# A nanobody interface on an actinomycete cyclase/dehydrase

The surface this nanobody covers is largely nonpolar, formed by helices, strands and loops of the target, a cyclase/dehydrase from Actinomycetes, with a few charged side chains among them. The binder meets it mainly through CDR3, along with CDR1, CDR2 and part of the framework.

Target sequence: MADRTESSIDIAAAPGSVLDVIADFEAYPQWAAEMKRATILSEDGDGWADEVEFQLDAGVIKDTYTLRYDWDVDEDGTGVVSWHLVQASMLKALDGSYALVAAGGGTRVTYKLLVDVKVPMLGMLKRKAEKAIVDTALKELKKRVEG

Starting binder: QVQLVESGGGLVQAGGSLRLSCAASGNLSRVLAVGWYRQTPGSQRELVATIDYDDGRFAGNTNYVDSVKGRFTISGDNAKNTVYLQMSSLKPEDTAVYYCNLLRLLSAGALLAFYWGQGTQVTVSS

Computed backbone of the complex, before any changes:
């Protein structure tokens, strides 16, 4: 299995609060640019999303992809939420996870990501793109949670 | 919203040289790289060369496929947001439509956007 690109951030909020923002997919268009809509297609148990469809709109680029989620989290919001690609038009893989750990009165979030696209790319550029994705996503999550 | 305009293609004898240009304009926020691909009829687009782009500037890190190393040079002009492909020692197998490509990170959606120019034909006669 290929190595995943990873980064971490400290968020000044309890793990449960951070997890709530991650799980509130229908609010993603309020804070994740180019996200037009996120739709929960199915749920399991206590209302955790199973499959979620994302619609992106970046002008002439419009894409829809579906992820399947696995929620391995405790009642205090710590643990690991992970996903993999079910269907997409422009992606071959979109495998990722957030690990949430209580840290210093807040939460350390570690984001691990593997992305593969249908257009051929050199491995170094792919790693650069993955790093840019994880860093941007963590910064936007922190801003949403703390803001 | 991103526009890429290529120029510089044409007909050239084997062993000759051409310089392709690609002027980029529009929303260049979160651009990761600019590069050149090429395509012959019936084939997938093949990567030729890339140059990294960081914080609004070409960063100097370049990459090439093996078939063009030592013959092609990619470079950037930060003032003009223009990428060049200097092609020398051209061979008939370099004949293709050459496309400028810009790789941009769309915000937080974990999506990479590939923007393409219209293409410019390079024909190398034997």
């Amino acid at each position: 299995m290929a190595d995943r690109t990873e980064s971490s951030i400290d968020i000044a909020a309890a793990p449960g609060s951070v997890l709530d923002v991650i799980a509130d997919f229908e609010a993603y268009p309020q804070w994740a640019a180019e996200m037009k809509r996120a739709t929960i297609l199915s749920e399991d148990g206590d209302g955790w999303a199973d499959e979620v469809e994302f619609q992106l709109d970046a002008g002439v680029i419009k894409d829809t992809y579906t992820l399947r989620y696995d929620w391995d989290v405790d009642e205090d919001g710590t643990g690991v939420v992970s996903w993999h690609l079910v269907q997409a038009s422009m992606l071959k893989a979109l495998d990722g996870s957030y690990a949430l750990v209580a840290a210093g009165g807040g939460t350390r979030v570690t984001y691990k990501l593997l992305v593969d696209v249908k257009v051929p790319m050199l491995g170094m550029l792919k790693r650069k793109a993955e790093k840019a994705i994880v860093d941007t996503a963590l910064k936007e999550l922190k801003k949403r949670v703390e803001g | 919203q991103v526009q890429l305009v290529e120029s510089g293609g044409g007909l050239v004898q084997a062993g000759g040289s051409l310089r392709l240009s690609c002027a980029a304009s529009g929303n260049l926020s979160r651009v990761l790289a600019v590069g050149w691909y090429r395509q012959t009829p019936g084939s997938q687009r093949e990567l030729v060369a890339t140059i990294d782009y960081d914080d609004g500037r070409f960063a100097g890190n370049t990459n090439y496929v093996d078939s063009v190393k030592g013959r092609f040079t990619i470079s950037g002009d930060n003032a003009k947001n223009t990428v060049y492909l200097q092609m020398s020692s051209l061979k008939p197998e370099d004949t293709a439509v050459y496309y400028c490509n810009l790789l941009r990170l769309l915000s937080a959606g974990a999506l990479l956007a590939f923007y393409w120019g219209q293409g410019t034909q390079v024909t190398v006669s034997s």

Residues are numbered sequentially along each chain, not by an antibody convention. All structures and outcomes here are a model's predictions, not laboratory measurements. Each mutant is built on, and compared with, the best design so far, called the parent.

## The middle of CDR3

L105F changes a binder leucine that lies against target helix residues A132, I133 and T136. Carrying L105F, the binder is predicted to attach about as firmly as the parent. Phenylalanine meets the same residues, suggesting that this patch accepts either hydrophobic side chain and gains little from the larger one. The change is not kept.

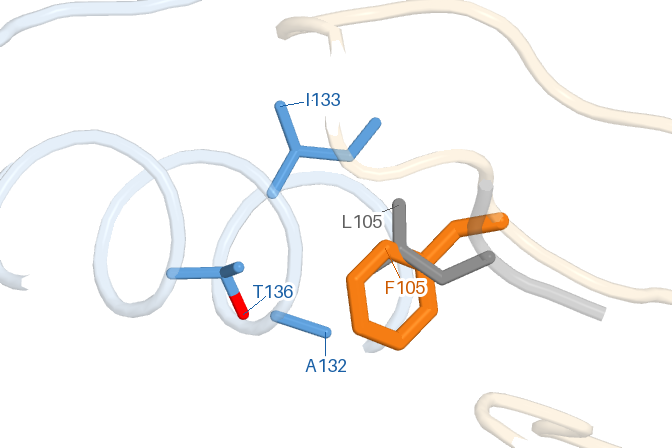
L105F beside target A132, I133 and T136, with the old side chain gray, the new one orange and target residues blue. Only one of the repeated predictions is pictured each time, with dashes for its possible hydrogen bonds; the text counts only contacts that most of the models share.

A110S adds a hydroxyl to a binder alanine that touches target I133. Given A110S, the model would expect essentially unaltered binding. Serine gives up that contact and forms a hydrogen bond to target Y65, plausibly an even trade. Alanine stays.

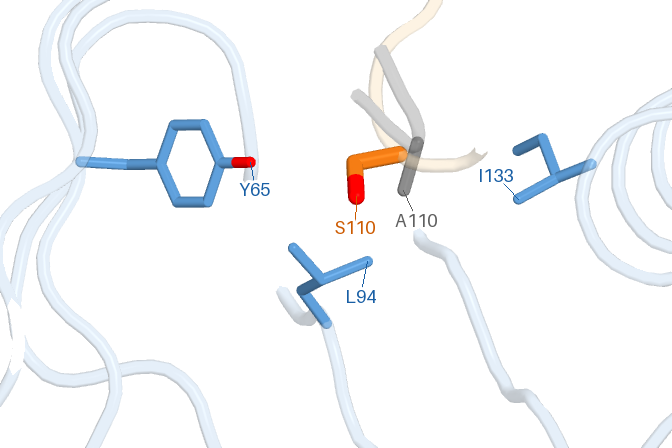
A110S with target Y65, L94 and I133.

## CDR1 and the sides of CDR3

L32Y/S107R changes two loops. Binder L32, in CDR1, rests on target A129 and A132 and makes a backbone hydrogen bond to K128; binder S107 touches target A33 and makes one to E34. Predicted binding, given L32Y/S107R, drops sharply. The model cannot place this mutant with confidence. Either larger side chain might crowd the interface, but their effects cannot be separated, and both are discarded.

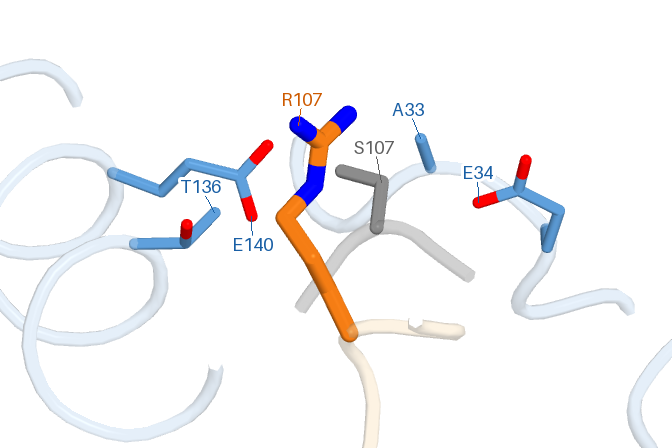
S107R with target A33, E34, T136 and E140.

L112F/Y115R replaces a binder leucine nestled among target M121, A129 and I133, and a tyrosine lying against target I61. L112F/Y115R leaves the nanobody a much weaker binder in the prediction. No reliable pose emerges. A ring too large for the leucine's space or a charge beside nonpolar I61 could be responsible; neither change is retained.

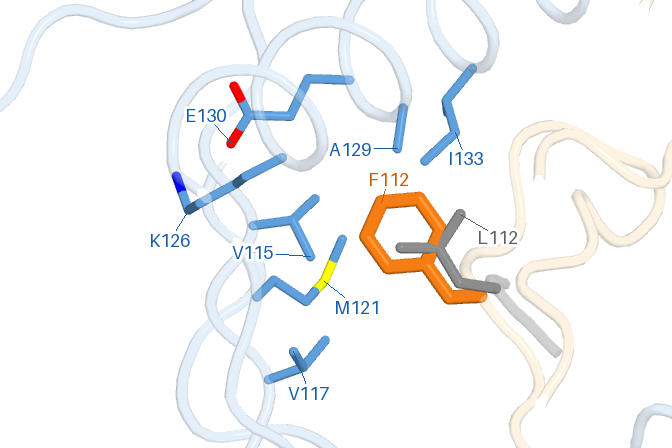
L112F with target V115, V117, M121, K126, A129, E130 and I133.

L103Y alters a binder leucine in contact with target L125. Carrying L103Y, the binder is predicted to be severely impaired relative to the parent. Its position on the target becomes uncertain, so there are no contacts to explain the loss, although a rigid, hydroxyl-bearing ring may fit this nonpolar spot poorly. The starting design remains the parent.

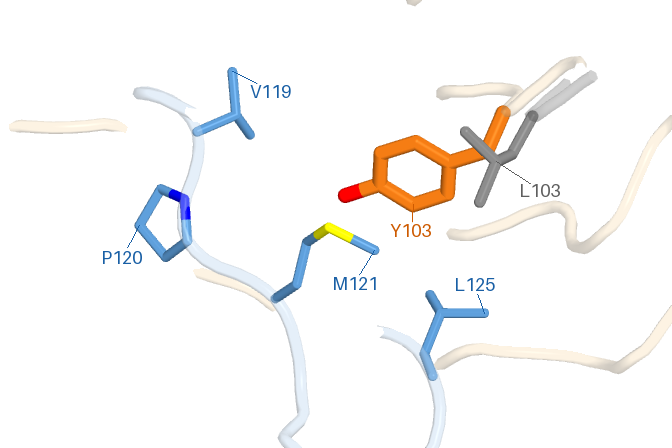
L103Y with target V119, P120, M121 and L125.

## Loop contacts around target Y65, I61 and K128

G109S gives a side chain to a binder glycine whose backbone hydrogen-bonds to target Y65. With G109S, the binder is expected to attach more firmly. Serine lightly brushes target Y28, A32, M35 and Y65, while binder D52 gains close contact with target K128. The side chain may begin to fill a space that glycine leaves empty. This mutant becomes the parent.

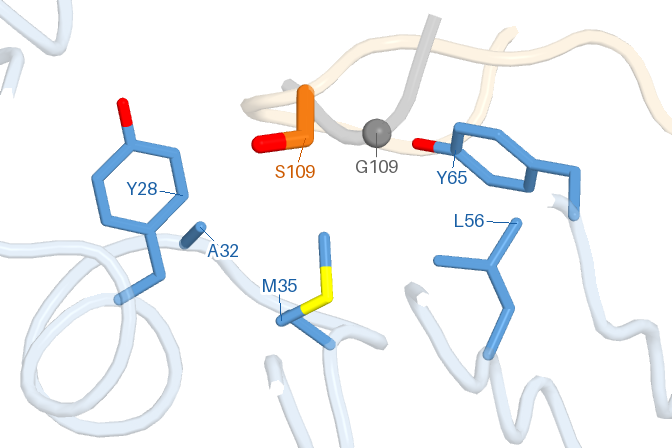
G109S with target Y28, A32, M35, L56 and Y65.

A113L/Y115A enlarges a binder alanine touching target I61 and trims a tyrosine touching V60 and I61. Given this pair, the model would expect diminished binding. Leucine still reaches only I61, the new alanine has no consistent partner, and binder L106 loses target A58. Either added bulk or the missing ring could account for the decline, and the pair is set aside.

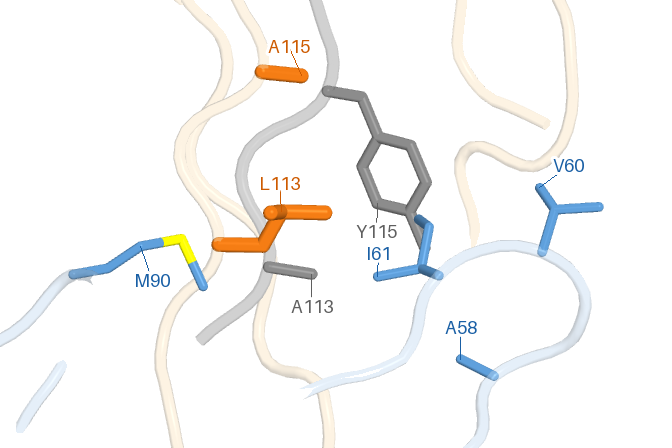
A113L/Y115A with target A58, V60, I61 and M90.

L32P puts proline in place of the binder leucine that contacts target A129 and A132 and bonds through its backbone to K128. Modelled binding, given L32P, falls steeply. The complex has no dependable pose. Proline offers less reach than leucine and constrains the backbone, either of which could unseat CDR1. Leucine is retained.

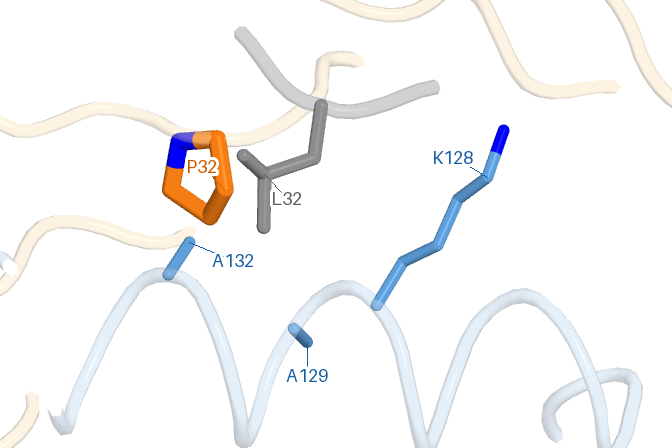
L32P with target K128, A129 and A132.

L106Y/A113Y introduces tyrosines where binder L106 touches target E34 and A58, and binder A113 touches target I61. The pair leaves the nanobody a weaker predicted binder. Y106 now meets target A58 and I61, and Y113 meets I61 and M90, but binder L105 loses target T136 and binder A108 loses its backbone hydrogen bond to target E140. Accommodating the rings may displace the loop, though neither can be singled out. The parent is unchanged.

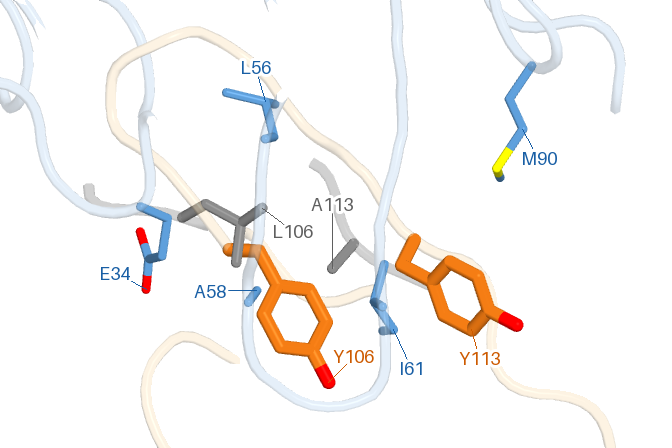
L106Y/A113Y with target E34, L56, A58, I61 and M90.

S107M replaces a binder serine that hydrogen-bonds to target E34 and the backbone of target A33. Carrying S107M, the binder is computed to be impaired relative to the parent. Methionine spreads over target A32, A33, T136 and E140 and has a backbone bond to E34, but the bond to A33 disappears, as does that between binder A108 and target E140. Broader contact apparently does not replace a small hydroxyl's close fit, so serine stays.

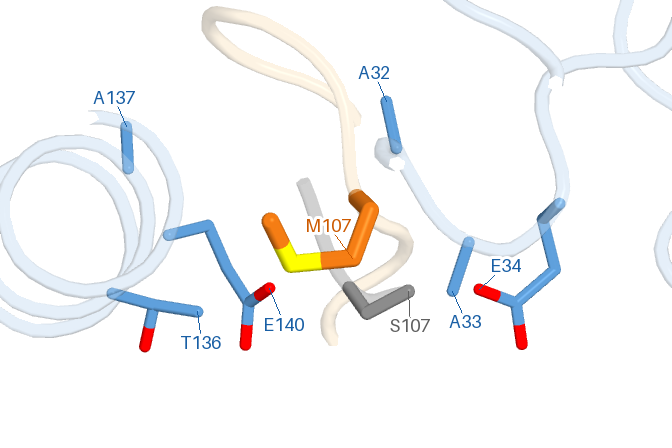
S107M with target A32, A33, E34, T136, A137 and E140.

A113G removes the binder methyl group that touches target I61. With A113G, the binder is predicted to attach more firmly. Glycine only grazes I61, and its neighbors exchange partners: binder A110 moves from target I133 to L56, while binder L111 does the reverse. Binder L32 gains contact with target K128, although binder A108 loses its bond to target E140. Glycine may let CDR3 settle more comfortably, consistent with the declines in both mutants that enlarged this position. A113G joins G109S in the parent.

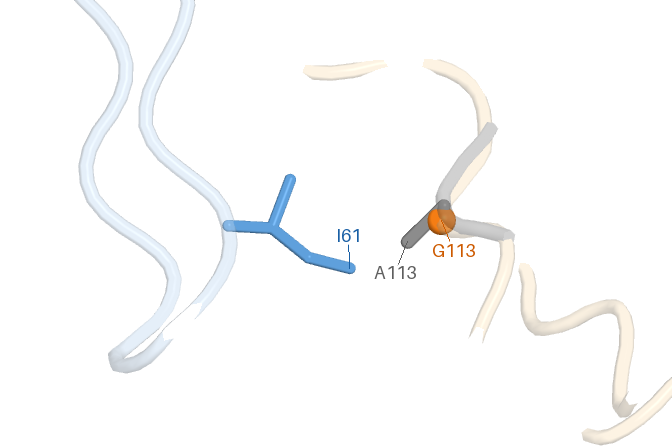
A113G with target I61.

## The target's aromatic pocket and helical face

D52W/S109F replaces the CDR2 aspartate that forms a salt bridge with target K128 and the CDR3 serine whose backbone bonds to target Y65. Given D52W/S109F, the model would expect improved binding. Tryptophan lies across target M124, L125 and K128. Phenylalanine keeps the Y65 bond and fills a pocket lined by target Y28, A32, M35, F54 and L56. Burial of nonpolar surface probably outweighs the loss of the salt bridge and of binder L32's backbone bond to K128, but neither ring is tested alone. Both are carried forward.

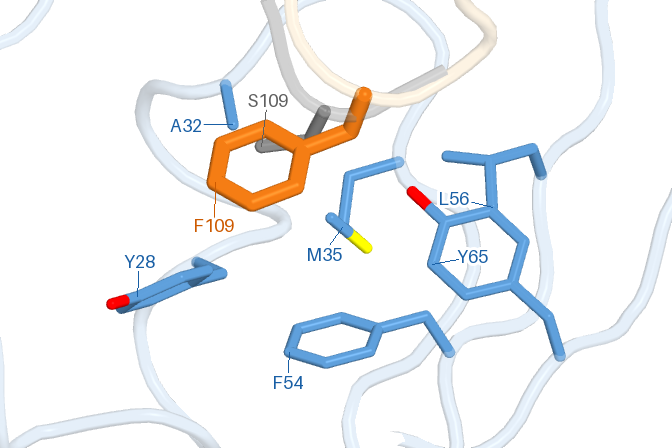
S109F with target Y28, A32, M35, F54, L56 and Y65.

S107Y changes the binder serine that sits against target A33 and E34 and hydrogen-bonds to the A33 backbone. Predicted binding, given S107Y, drops greatly. Tyrosine reaches target A32, T136 and E140 and bonds to E34 and E140, and binder R30 and R104 form salt bridges with E34. However, the A33 bond is lost and binder A108 leaves target T136 and A137. As with methionine, bulk seems to disturb the neighboring loop despite the added contacts. The change is rejected.

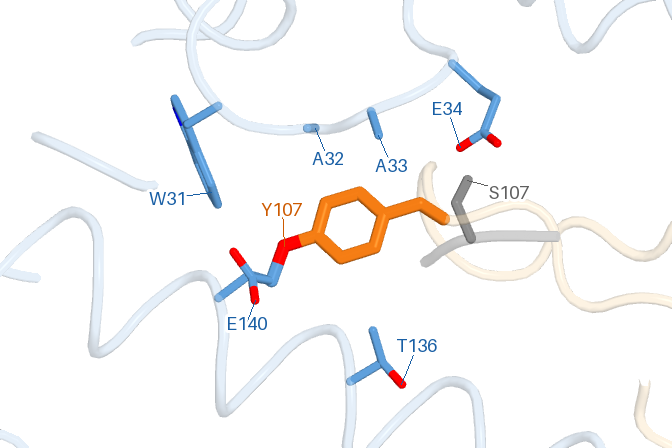
S107Y with target W31, A32, A33, E34, T136 and E140.

L32G removes the binder side chain resting on target K128 and A129. L32G leaves the nanobody a far weaker binder by prediction. Glycine makes only faint contact with K128, the pose shifts, and binder S107 loses its snug contact with target A33 and E34. Together with the proline result, this suggests that leucine braces the binder against the helix. It is kept.

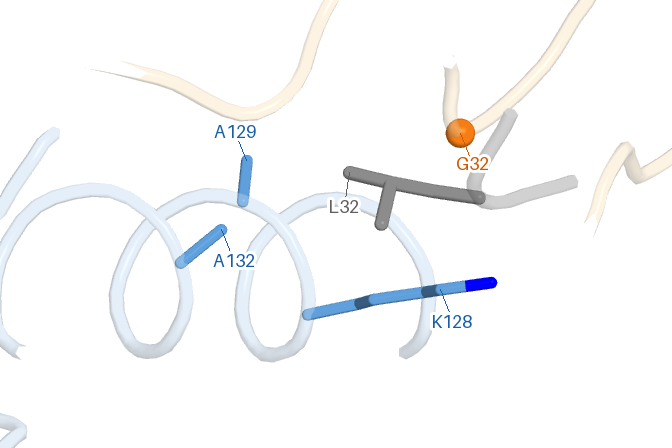
L32G with target K128, A129 and A132.

F109V/Y115L shrinks the binder phenylalanine in the pocket by target Y28, M35 and F54, and the tyrosine touching target I61. Carrying both, the binder is predicted to be impaired relative to the parent. Valine retains Y28, M35 and F54 but loses A32, L56 and the backbone bond to Y65, while leucine contacts target V60 and I61. Poorer filling of the pocket is a plausible cause, though Y115L may contribute. Neither is adopted.

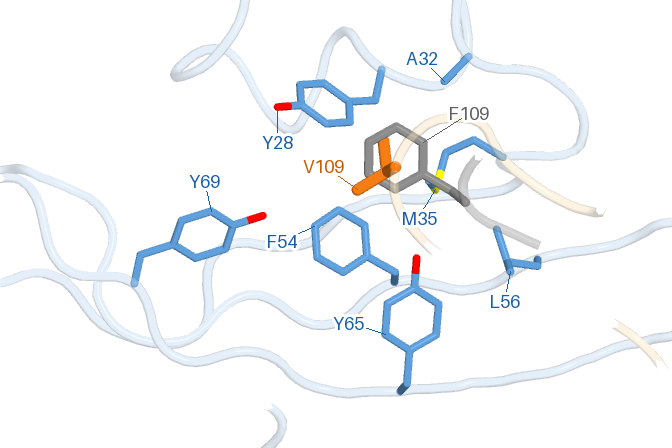
F109V with target Y28, A32, M35, F54, L56, Y65 and Y69.

## The interface as a whole

The best design carries D52W/G109F/A113G relative to the start. Its predicted binding is far better, and its interface is modelled with confidence.

Final binder: QVQLVESGGGLVQAGGSLRLSCAASGNLSRVLAVGWYRQTPGSQRELVATIWYDDGRFAGNTNYVDSVKGRFTISGDNAKNTVYLQMSSLKPEDTAVYYCNLLRLLSAFALLGFYWGQGTQVTVSS

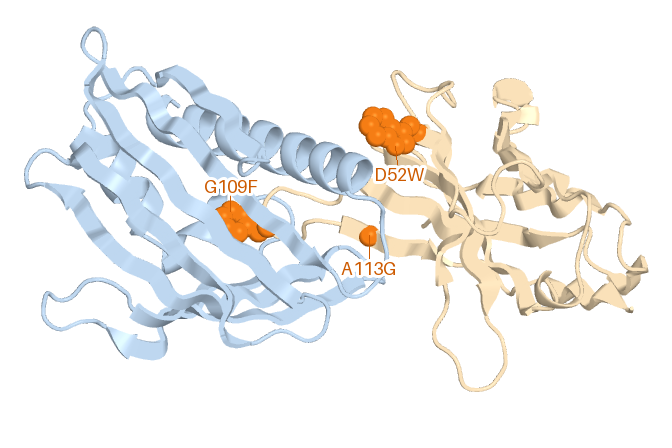
The whole final complex, with the target pale blue, the binder pale orange and the side chains that differ from the start as orange spheres.

The predictions favor a binder that covers this target's nonpolar surfaces with a well-seated CDR3. They favor phenylalanine at binder position 109, in the pocket around target Y28, M35 and F54, together with tryptophan at 52, over target M124, L125 and K128. Binder D54 still supplies a salt bridge to K128. Binder L111, L112 and F114 provide further hydrophobic contact, and framework Y37, L47 and W116 cover the target loop from V119 to L122; none of these is varied alone.

Elsewhere in the binder, the predictions favor leucine at 32 and 103 against the target helix, a small hydrogen-bonding serine at 107, and glycine at 113. Position 105 accepts leucine or phenylalanine, and 110 alanine or serine. Tyrosine at 115 is the cautious choice, since every replacement comes in a pair with weaker predicted binding. The changes to avoid are proline or glycine at 32, tyrosine at 103, and bulk at 107 and probably 113, where extra contacts appear to come at the expense of the surrounding loop.